# Editing a nanobody against UPF0235 protein JJ873_06270

The target is UPF0235 protein JJ873_06270 from Maricaulis sp.

Target sequence: MFETGSGQLDVRVRVTPKSAADSVEGLHVGADGKSALALRVRALPDKGKANKAVIALFADWARCAKRDIDVVRGATARIKTLRVSGSADQLTRIRQQLEALTHER

Starting nanobody, numbered sequentially rather than by an antibody scheme: QVQLVESGGGLVQPGGSLRLSCAASGSISSLDSVGWYRQAPGEQRESVASMIFEFLIYYADSVKGRFTISRDNAKNTVALQMNSLKPEDTAVYYCHAIRYTGSGRVSYWGQGTQVTVSS

Backbone model:
């Protein structure tokens, strides 16, 4: 069941800065066995630039507003947590889009 | 095949805390989604909190900041820490899990545990 009301989604991401393109790379399983959404951004590892690029990339991929996305953990680290706020319909769609990545492996 | 058994429900005063636990008979690390739903009398069942592995966590607006979902793969459990409880949190709480199979999905539900928040 992927029913989601209004609320928040916390998405764990792994960011590779200074890449050739901005792209969503699917799920990455780290050495600790924990999963994260792998993102590549062209922006340099400067914390402000990388975080802005991560928010923009995710907003575009998830088709949601940048203002609805906050970096709530890991602002200066490659592993970050994005908090996405939204209506029940938006979060259900975004959750389903993220969940589909577990099937592409 | 996975069986889910909830525990930790009970009667608590407003402002109090409870910790719900869900024990799984199979490996919880093989489950794609785990979470908690609740249903109050006369209401539809609603999602409270859920997680897909470690990368995606959801909280409903009504519980964010107060409830915390966690999983312990070694102990094969999912927990819901409920703080600052309010009368509107009164419901039967259900553990829920999903495993994706090649062409579909299998959903697992616990039997439920009653949480009552009342003065």
């Amino acid at each position: 069941m992927f029913e989601t009301g209004s609320g928040q989604l916390d998405v764990r991401v792994r960011v590779t800065p200074k890449s050739a393109a901005d792209s969503v790379e699917g799920l990455h399983v780290g050495a600790d066995g924990k999963s994260a959404l792998a993102l590549r951004v062209r922006a340099l590892p400067d914390k402000g630039k990388a975080n802005k690029a991560v928010i923009a990339l995710f907003a575009d991929w998830a088709r949601c507003a940048k203002r609805d996305i906050d970096v709530v953990r890991g602002a200066t680290a490659r592993i970050k947590t994005l908090r996405v706020s939204g209506s029940a319909d938006q979060l259900t769609r975004i959750r389903q889009q993220l969940e589909a990545l577990t099937h592409e492996r | 095949q996975v069986q889910l058994v909830e525990s930790g429900g009970g009667l608590v005063q407003p402002g109090g805390s409870l910790r719900l636990s869900c024990a799984a008979s199979g490996s919880i690390s093989s489950l794609d989604s785990v979470g908690w739903y609740r249903q109050a009398p006369g209401e539809q069942r609603e999602s409270v909190a859920s997680m897909i592995f470690e990368f995606l966590i959801y909280y409903a607006d009504s519980v964010k900041g107060r409830f915390t979902i966690s999983r312990d793969n070694a102990k094969n459990t999912v927990a819901l820490q409920m703080n600052s409880l309010k009368p509107e949190d009164t419901a039967v709480y259900y553990c829920h899990a999903i495993r994706y199979t090649g062409s579909g999905r299998v959903s697992y539900w616990g039997q439920g545990t009653q949480v009552t928040v009342s003065s």

Every structure and binding effect described here is a computer prediction, not a measurement.

## Trial 1: Asp32 and Phe55

The nanobody gets histidine in place of Asp32 (CDR1) and glutamate in place of Phe55 (CDR2). Asp32 only grazes the target's Thr102. Phe55 forms a backbone hydrogen bond with the target's Arg12 and nestles among Leu27, Ser35, Ala36, Leu98 and Thr102.

This variant is expected to be a much weaker binder, and it cannot be placed reliably on the target. Burying a charge in a largely nonpolar pocket is probably costly, though the histidine may contribute.

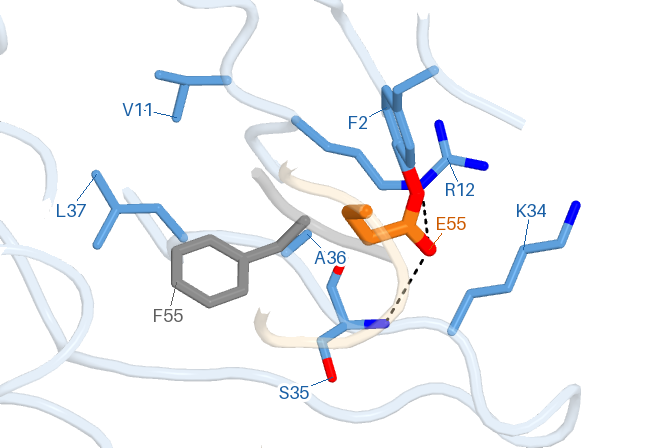
Glutamate in place of Phe55 near the target's Arg12, Ser35 and Ala36, with the old side chain gray, the new one orange and target residues blue. Here and below, any dashes link polar atoms that lie close in one sampled model; the text follows the consensus of the predictions, so the two can differ.

## Trial 2: Phe55 and Ile57

Valine goes in place of Phe55, and proline in place of Ile57. These CDR2 residues hydrogen-bond, backbone to backbone, with the target's Arg12 and Asp10 respectively.

The prediction is a far weaker binder with no trustworthy binding position. Proline lacks the amide hydrogen used in strand pairing, and valine may be too short for the pocket.

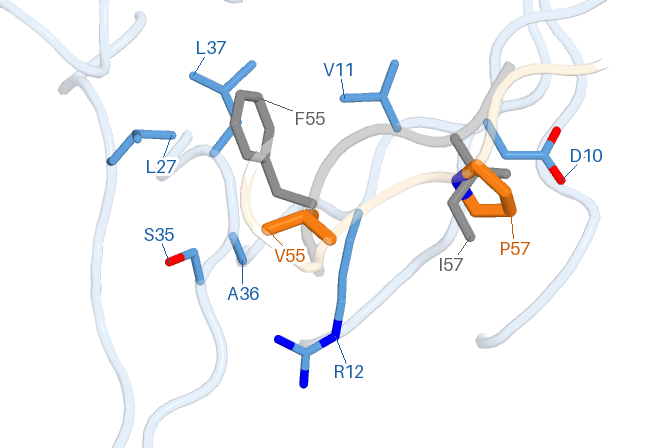
Valine in place of Phe55 and proline in place of Ile57, overlaid on the baseline's pose by the target's Asp10, Arg12 and Leu27.

## Trial 3: Phe55 and Tyr58

Next come leucine in place of the pocket-filling Phe55 and glutamate in place of Tyr58. That CDR2 tyrosine rests against the target's Thr4 and Leu9 and hydrogen-bonds to the Gly5 backbone.

A much weaker binder is expected, again without a dependable model of the complex. Two aromatic rings leave together, so neither edit can be singled out.

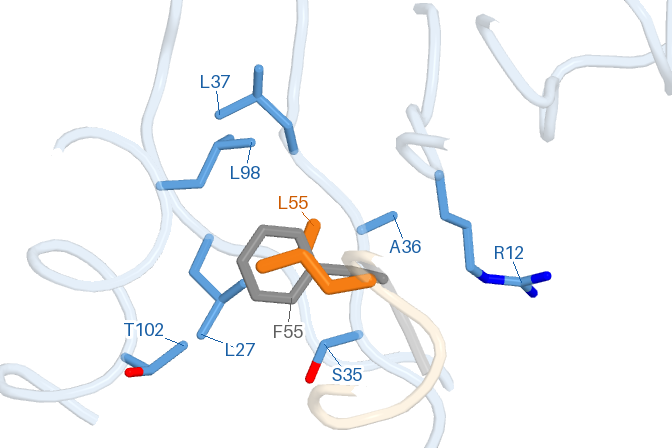
Leucine in place of Phe55 among the target's Leu27, Ala36, Leu98 and Thr102.

## Trial 4: Tyr58 and Tyr100

This trial puts glutamine in place of Tyr58, beside the target's Thr4 and Leu9, and isoleucine in place of Tyr100. From CDR3, Tyr100 leans on the target's Glu99 and His103 and hydrogen-bonds to Glu99.

The pair is expected to make a far weaker binder, and its placement is uncertain. Giving up contacts in two separate areas may be more than this interface can absorb.

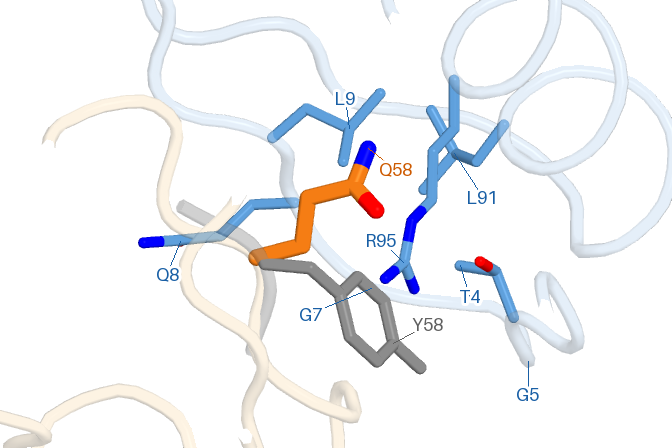
Glutamine in place of Tyr58, overlaid on the baseline's pose near the target's Thr4, Gly5 and Leu9.

## Trial 5: Leu56 and Arg105

The edits are phenylalanine in place of Leu56 and threonine in place of the nanobody's Arg105. Leu56, in CDR2, sits among the target's Leu9, Arg95 and Leu98, while the CDR3 arginine touches the target's Phe2.

The result is expected to be a much weaker binder, with no clear binding arrangement. A ring may crowd the space between the target's strand and helix, although shortening the arginine could also matter.

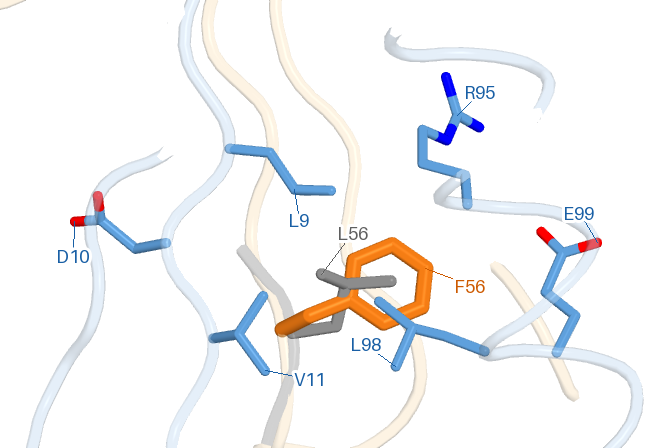
Phenylalanine in place of Leu56 beside the target's Leu9, Arg95 and Leu98.

## Trial 6: Tyr58 and Tyr59

Arginine goes in place of Tyr58, which contacts the target's Thr4, Gly5 and Leu9. Isoleucine goes in place of Tyr59, whose backbone pairs with the target's Gln8.

Expect a far weaker binder, for which no reliable complex emerges. The new arginine would lie near the target's Arg95, so repulsion is one possible cause.

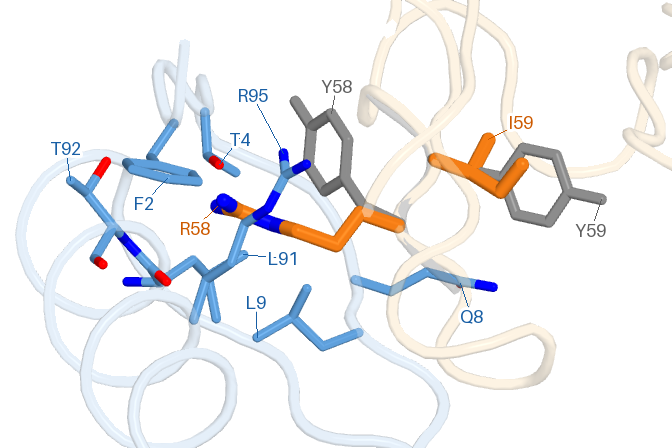
Arginine in place of Tyr58 and isoleucine in place of Tyr59, overlaid on the baseline's pose near the target's Gln8, Leu9 and Arg95.

## Trial 7: Ile52 and Tyr100

The nanobody takes tyrosine in place of Ile52 (CDR2) and glutamine in place of Tyr100. Both old residues touch Glu99 on the target's helix, and Tyr100 also reaches His103.

This design is expected to be a stronger binder, and both edits enter the baseline. Tyr52 keeps the contact with Glu99, and Gln100 hydrogen-bonds to His103. That polar pairing may help, but the nanobody's Ser50 loses its bond to the target's Arg95, and the contacts do not fully explain the gain.

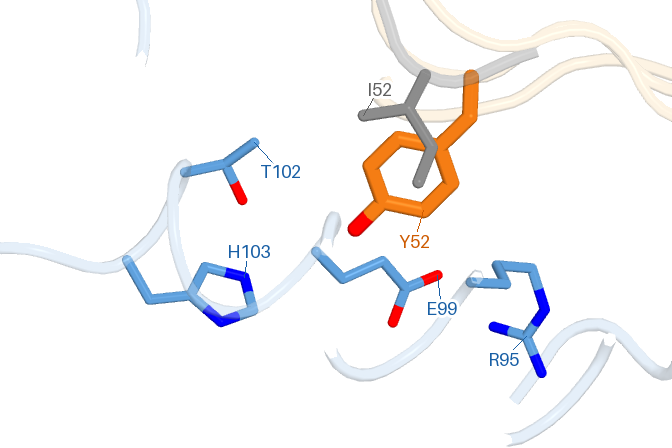
Tyrosine in place of Ile52 beside the target's Arg95, Glu99 and Thr102.

## Trial 8: Phe55

The only edit is leucine in place of Phe55, whose ring now touches the target's Leu27, Ser35, Leu98 and Thr102.

The variant is expected to be a stronger binder and becomes the baseline. Leu55 keeps the backbone bond with the target's Arg12 and settles against Leu27 and Ala36, while the nanobody's Tyr52 picks up Thr102. A smaller hydrophobic side chain may let the loop seat more comfortably. The loss in trial 3 therefore probably came from Glu58 or from the different background.

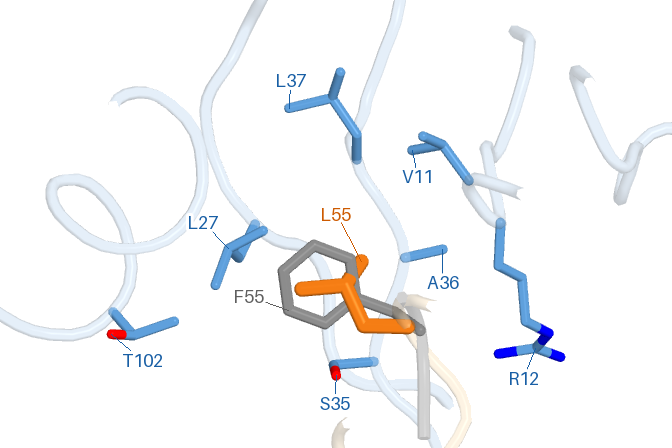
Leucine in place of Phe55 near the target's Arg12, Leu27 and Ala36.

## Trial 9: Ile57 and Gly102

Here the nanobody has methionine in place of Ile57, which bonds to the target's Asp10 through its backbone, and arginine in place of Gly102, a CDR3 residue with no lasting target contact.

It is expected to be about as strong a binder as the baseline, which stays. Met57 keeps the bond and adds some contact with Asp10, while Arg102 finds no steady partner. The backbone seems to do the main work at position 57.

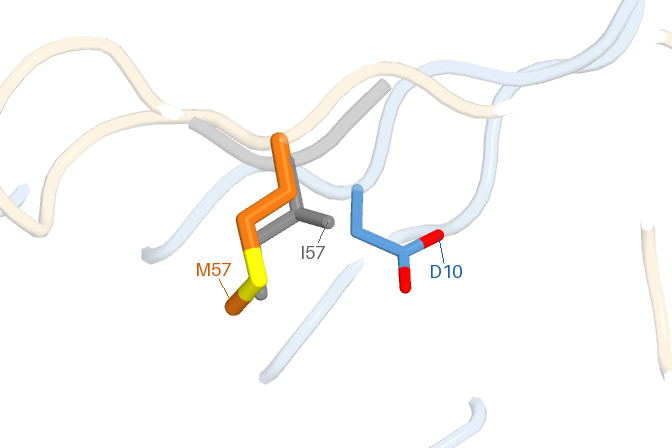
Methionine in place of Ile57 next to the target's Asp10.

## Trial 10: Ile57 and Tyr58

Methionine in place of Ile57, opposite the target's Asp10, now comes with glutamate in place of Tyr58. In this baseline the tyrosine touches the target's Phe2, Thr4, Gly5 and Leu91 and hydrogen-bonds to the backbones of Gly5 and Ser6.

A much weaker binder is expected. Met57 behaves as before. Glu58 forms a salt bridge with the target's Arg95 but makes neither of the tyrosine's hydrogen bonds, and the nanobody's Tyr52 loses the target's Met1 and Phe2. The bridge may not repay this disturbed hold on the N-terminal tail.

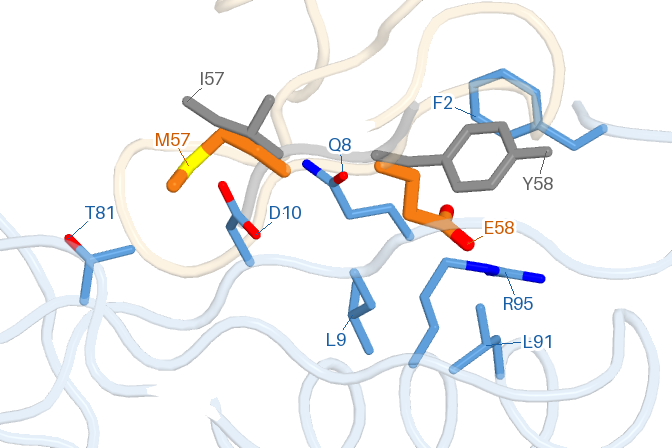
Glutamate in place of Tyr58 and methionine in place of Ile57, with the target's Phe2, Leu9, Asp10 and Arg95.

## Trial 11: Glu54 and Leu55

Threonine goes in place of Glu54, which lies against the target's Lys34, and methionine in place of Leu55, which meets the target's Leu27 and Ala36.

Together they are expected to give a far weaker binder. Thr54 hydrogen-bonds to the target's Ser35 backbone, and Met55 extends to Ser35 and Leu37. However, an acid beside Lys34 is gone, and the nanobody's Arg105 moves near the target's like-charged Arg95. Poorer charge matching could be responsible, as could methionine's flexibility.

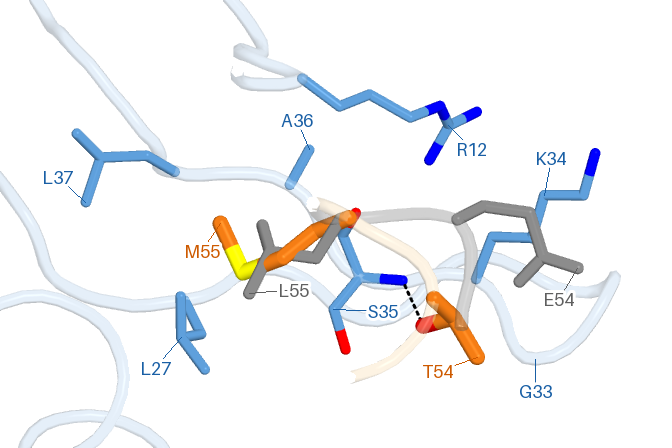
Methionine in place of Leu55 and threonine in place of Glu54, near the target's Leu27, Lys34, Ser35 and Leu37.

## Trial 12: Tyr59 and Arg105

This variant has tryptophan in place of Tyr59, the partner of the target's Gln8, and glycine in place of the nanobody's Arg105, which now forms a salt bridge with the target's Glu99.

It is expected to be a much weaker binder. Trp59 preserves the Gln8 contacts, but Gly105 has no steady partner. The missing salt bridge is a plausible cause, though the nanobody's framework also loses hydrogen bonds to the target's Glu3.

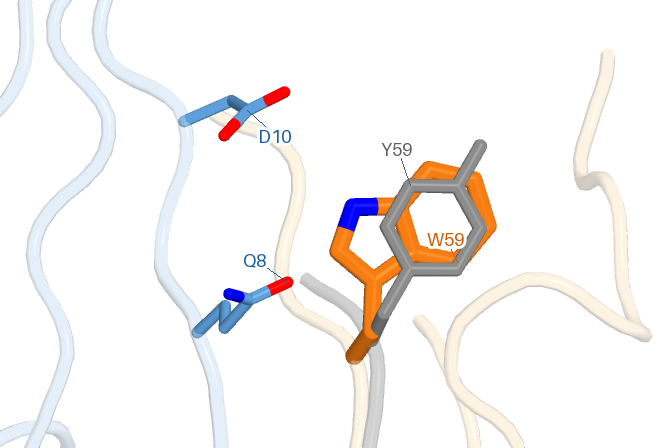
Tryptophan in place of Tyr59 beside the target's Gln8 and Asp10.

## Trial 13: Leu55 and Gln100

Methionine in place of Leu55, by the target's Leu27 and Ala36, is paired with valine in place of Gln100, which now just brushes the target's His103.

The expectation is a far weaker binder. Met55 trades Leu27 for Ser35, Leu37 and Thr102 on the target, and Val100 rests on His103. The nanobody's Tyr52 and Tyr58 both lose the target's Phe2. Methionine is shared with trial 11, which makes it a suspect, but it is never tested alone.

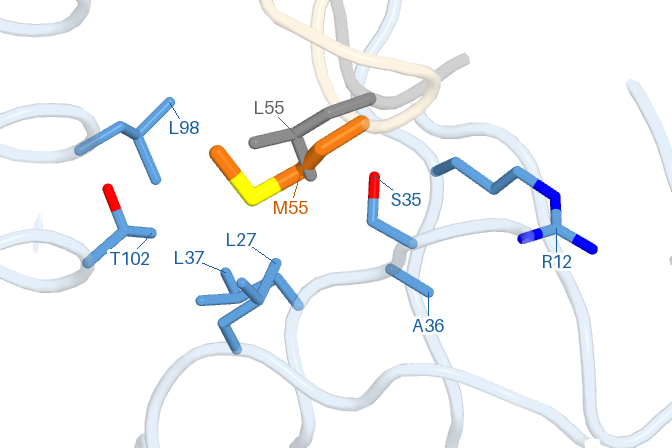
Methionine in place of Leu55 among the target's Ser35, Ala36, Leu37 and Thr102.

## Trial 14: Tyr52 and Tyr58

Leucine goes in place of Tyr52, which touches the target's Met1, Phe2 and Thr102. Glutamate goes in place of Tyr58, which holds the target's tail around Phe2, Gly5 and Ser6.

This combination is expected to be a stronger binder, and it becomes the baseline. Leu52 lies along the target's Glu99 and Thr102. Glu58 touches Phe2 and Leu9, forms the Arg95 salt bridge and, unlike in trial 10, hydrogen-bonds to Ser6. Removing both rings may let the tail resettle. The glutamate's value evidently depends on its neighbors.

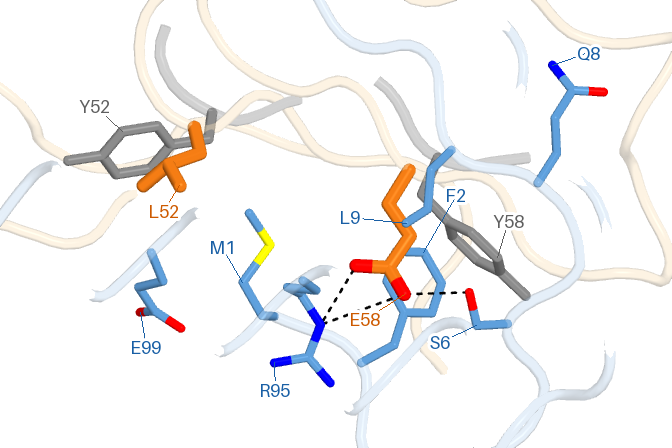
Glutamate in place of Tyr58 and leucine in place of Tyr52, with the target's Phe2, Ser6, Arg95 and Glu99.

## Trial 15: Leu56 and Ile57

The edits are glutamate in place of Leu56, which sits among the target's Leu9, Arg95 and Leu98, and arginine in place of Ile57, opposite the target's Asp10.

A far weaker binder is expected, and the model cannot position it convincingly. Each new charge has an opposite charge nearby, but burying glutamate between two target leucines probably outweighs any attraction. The arginine's share is unknown.

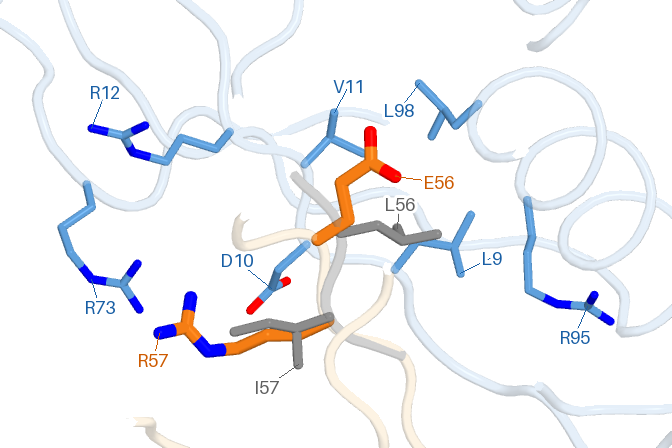
Glutamate in place of Leu56 and arginine in place of Ile57, overlaid on the baseline's pose by the target's Leu9, Asp10, Arg95 and Leu98.

## Trial 16: Glu58

Leucine in place of Glu58 is the sole edit. The glutamate touches the target's Phe2 and Leu9 and bonds with Ser6 and Arg95.

The variant is expected to be a much weaker binder. Leu58 contacts the target's Leu9 and Leu91 but can make neither polar bond, and the nanobody's Tyr59 loses its backbone bond to the target's Gly7. In this background, the glutamate's polar contacts appear to be worth more than added hydrophobicity.

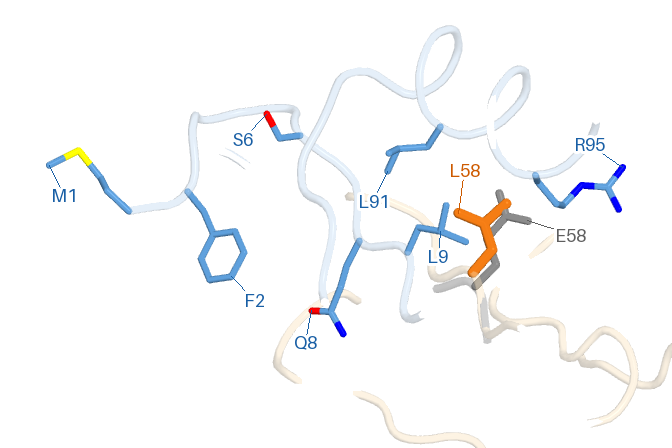
Leucine in place of Glu58 near the target's Ser6, Leu9, Leu91 and Arg95.

## Trial 17: Ile57 and Glu58

Threonine goes in place of Ile57, which pairs with the target's Asp10, and phenylalanine in place of Glu58, the partner of the target's Ser6 and Arg95.

This one is expected to be a weaker binder, though by less than in trial 16. Thr57 retains the backbone bond. Phe58 lies against the target's Gly7 and Leu9, and the loss of the glutamate's polar bonds is again the likely cost.

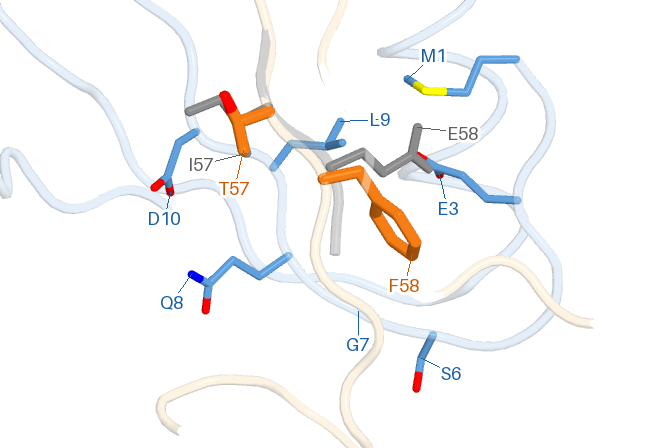
Phenylalanine in place of Glu58 and threonine in place of Ile57, beside the target's Gly7, Leu9 and Asp10.

## What this target wants from a binder

The best design comes from trial 14 and is expected to be a much stronger binder than the starting nanobody. It carries leucine in place of Ile52, leucine in place of Phe55, glutamate in place of Tyr58 and glutamine in place of Tyr100.

Final sequence: QVQLVESGGGLVQPGGSLRLSCAASGSISSLDSVGWYRQAPGEQRESVASMLFELLIEYADSVKGRFTISRDNAKNTVALQMNSLKPEDTAVYYCHAIRQTGSGRVSYWGQGTQVTVSS

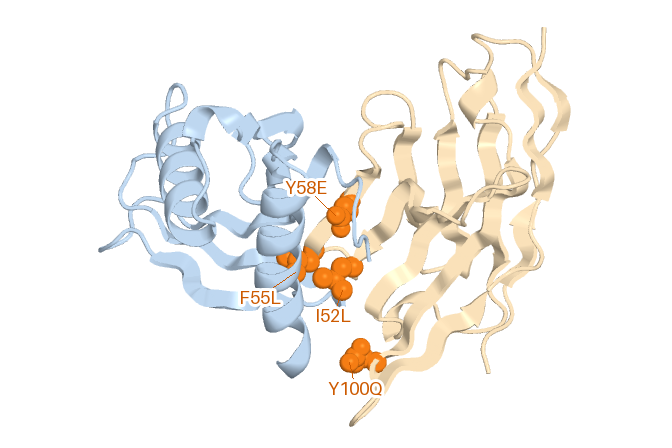
The final complex, with the target pale blue, the nanobody pale orange and side chains that differ from the start as orange spheres.

The predictions favor a CDR2 that pairs along the target's strand, with nanobody positions 55, 57 and 59 making backbone bonds to Arg12, Asp10 and Gln8. They favor leucine at 55, facing the target's Leu27, Ala36, Leu37 and Leu98, and leucine at 56, facing Leu9, Arg95 and Leu98. Glutamate at 58 is favored when accompanied by leucine at 52, where it reaches both the target's Ser6 and Arg95. It also seems prudent to keep the nanobody's Glu54 beside the target's Lys34, and its Arg105, since every variant replacing either is predicted to be much weaker.

The clearest thing to avoid is trading the final design's Glu58 for a hydrophobic residue. The predictions also argue against charges at 55 or 56, methionine at 55, a ring at 56 and proline at 57, although each of those was tried only alongside another edit.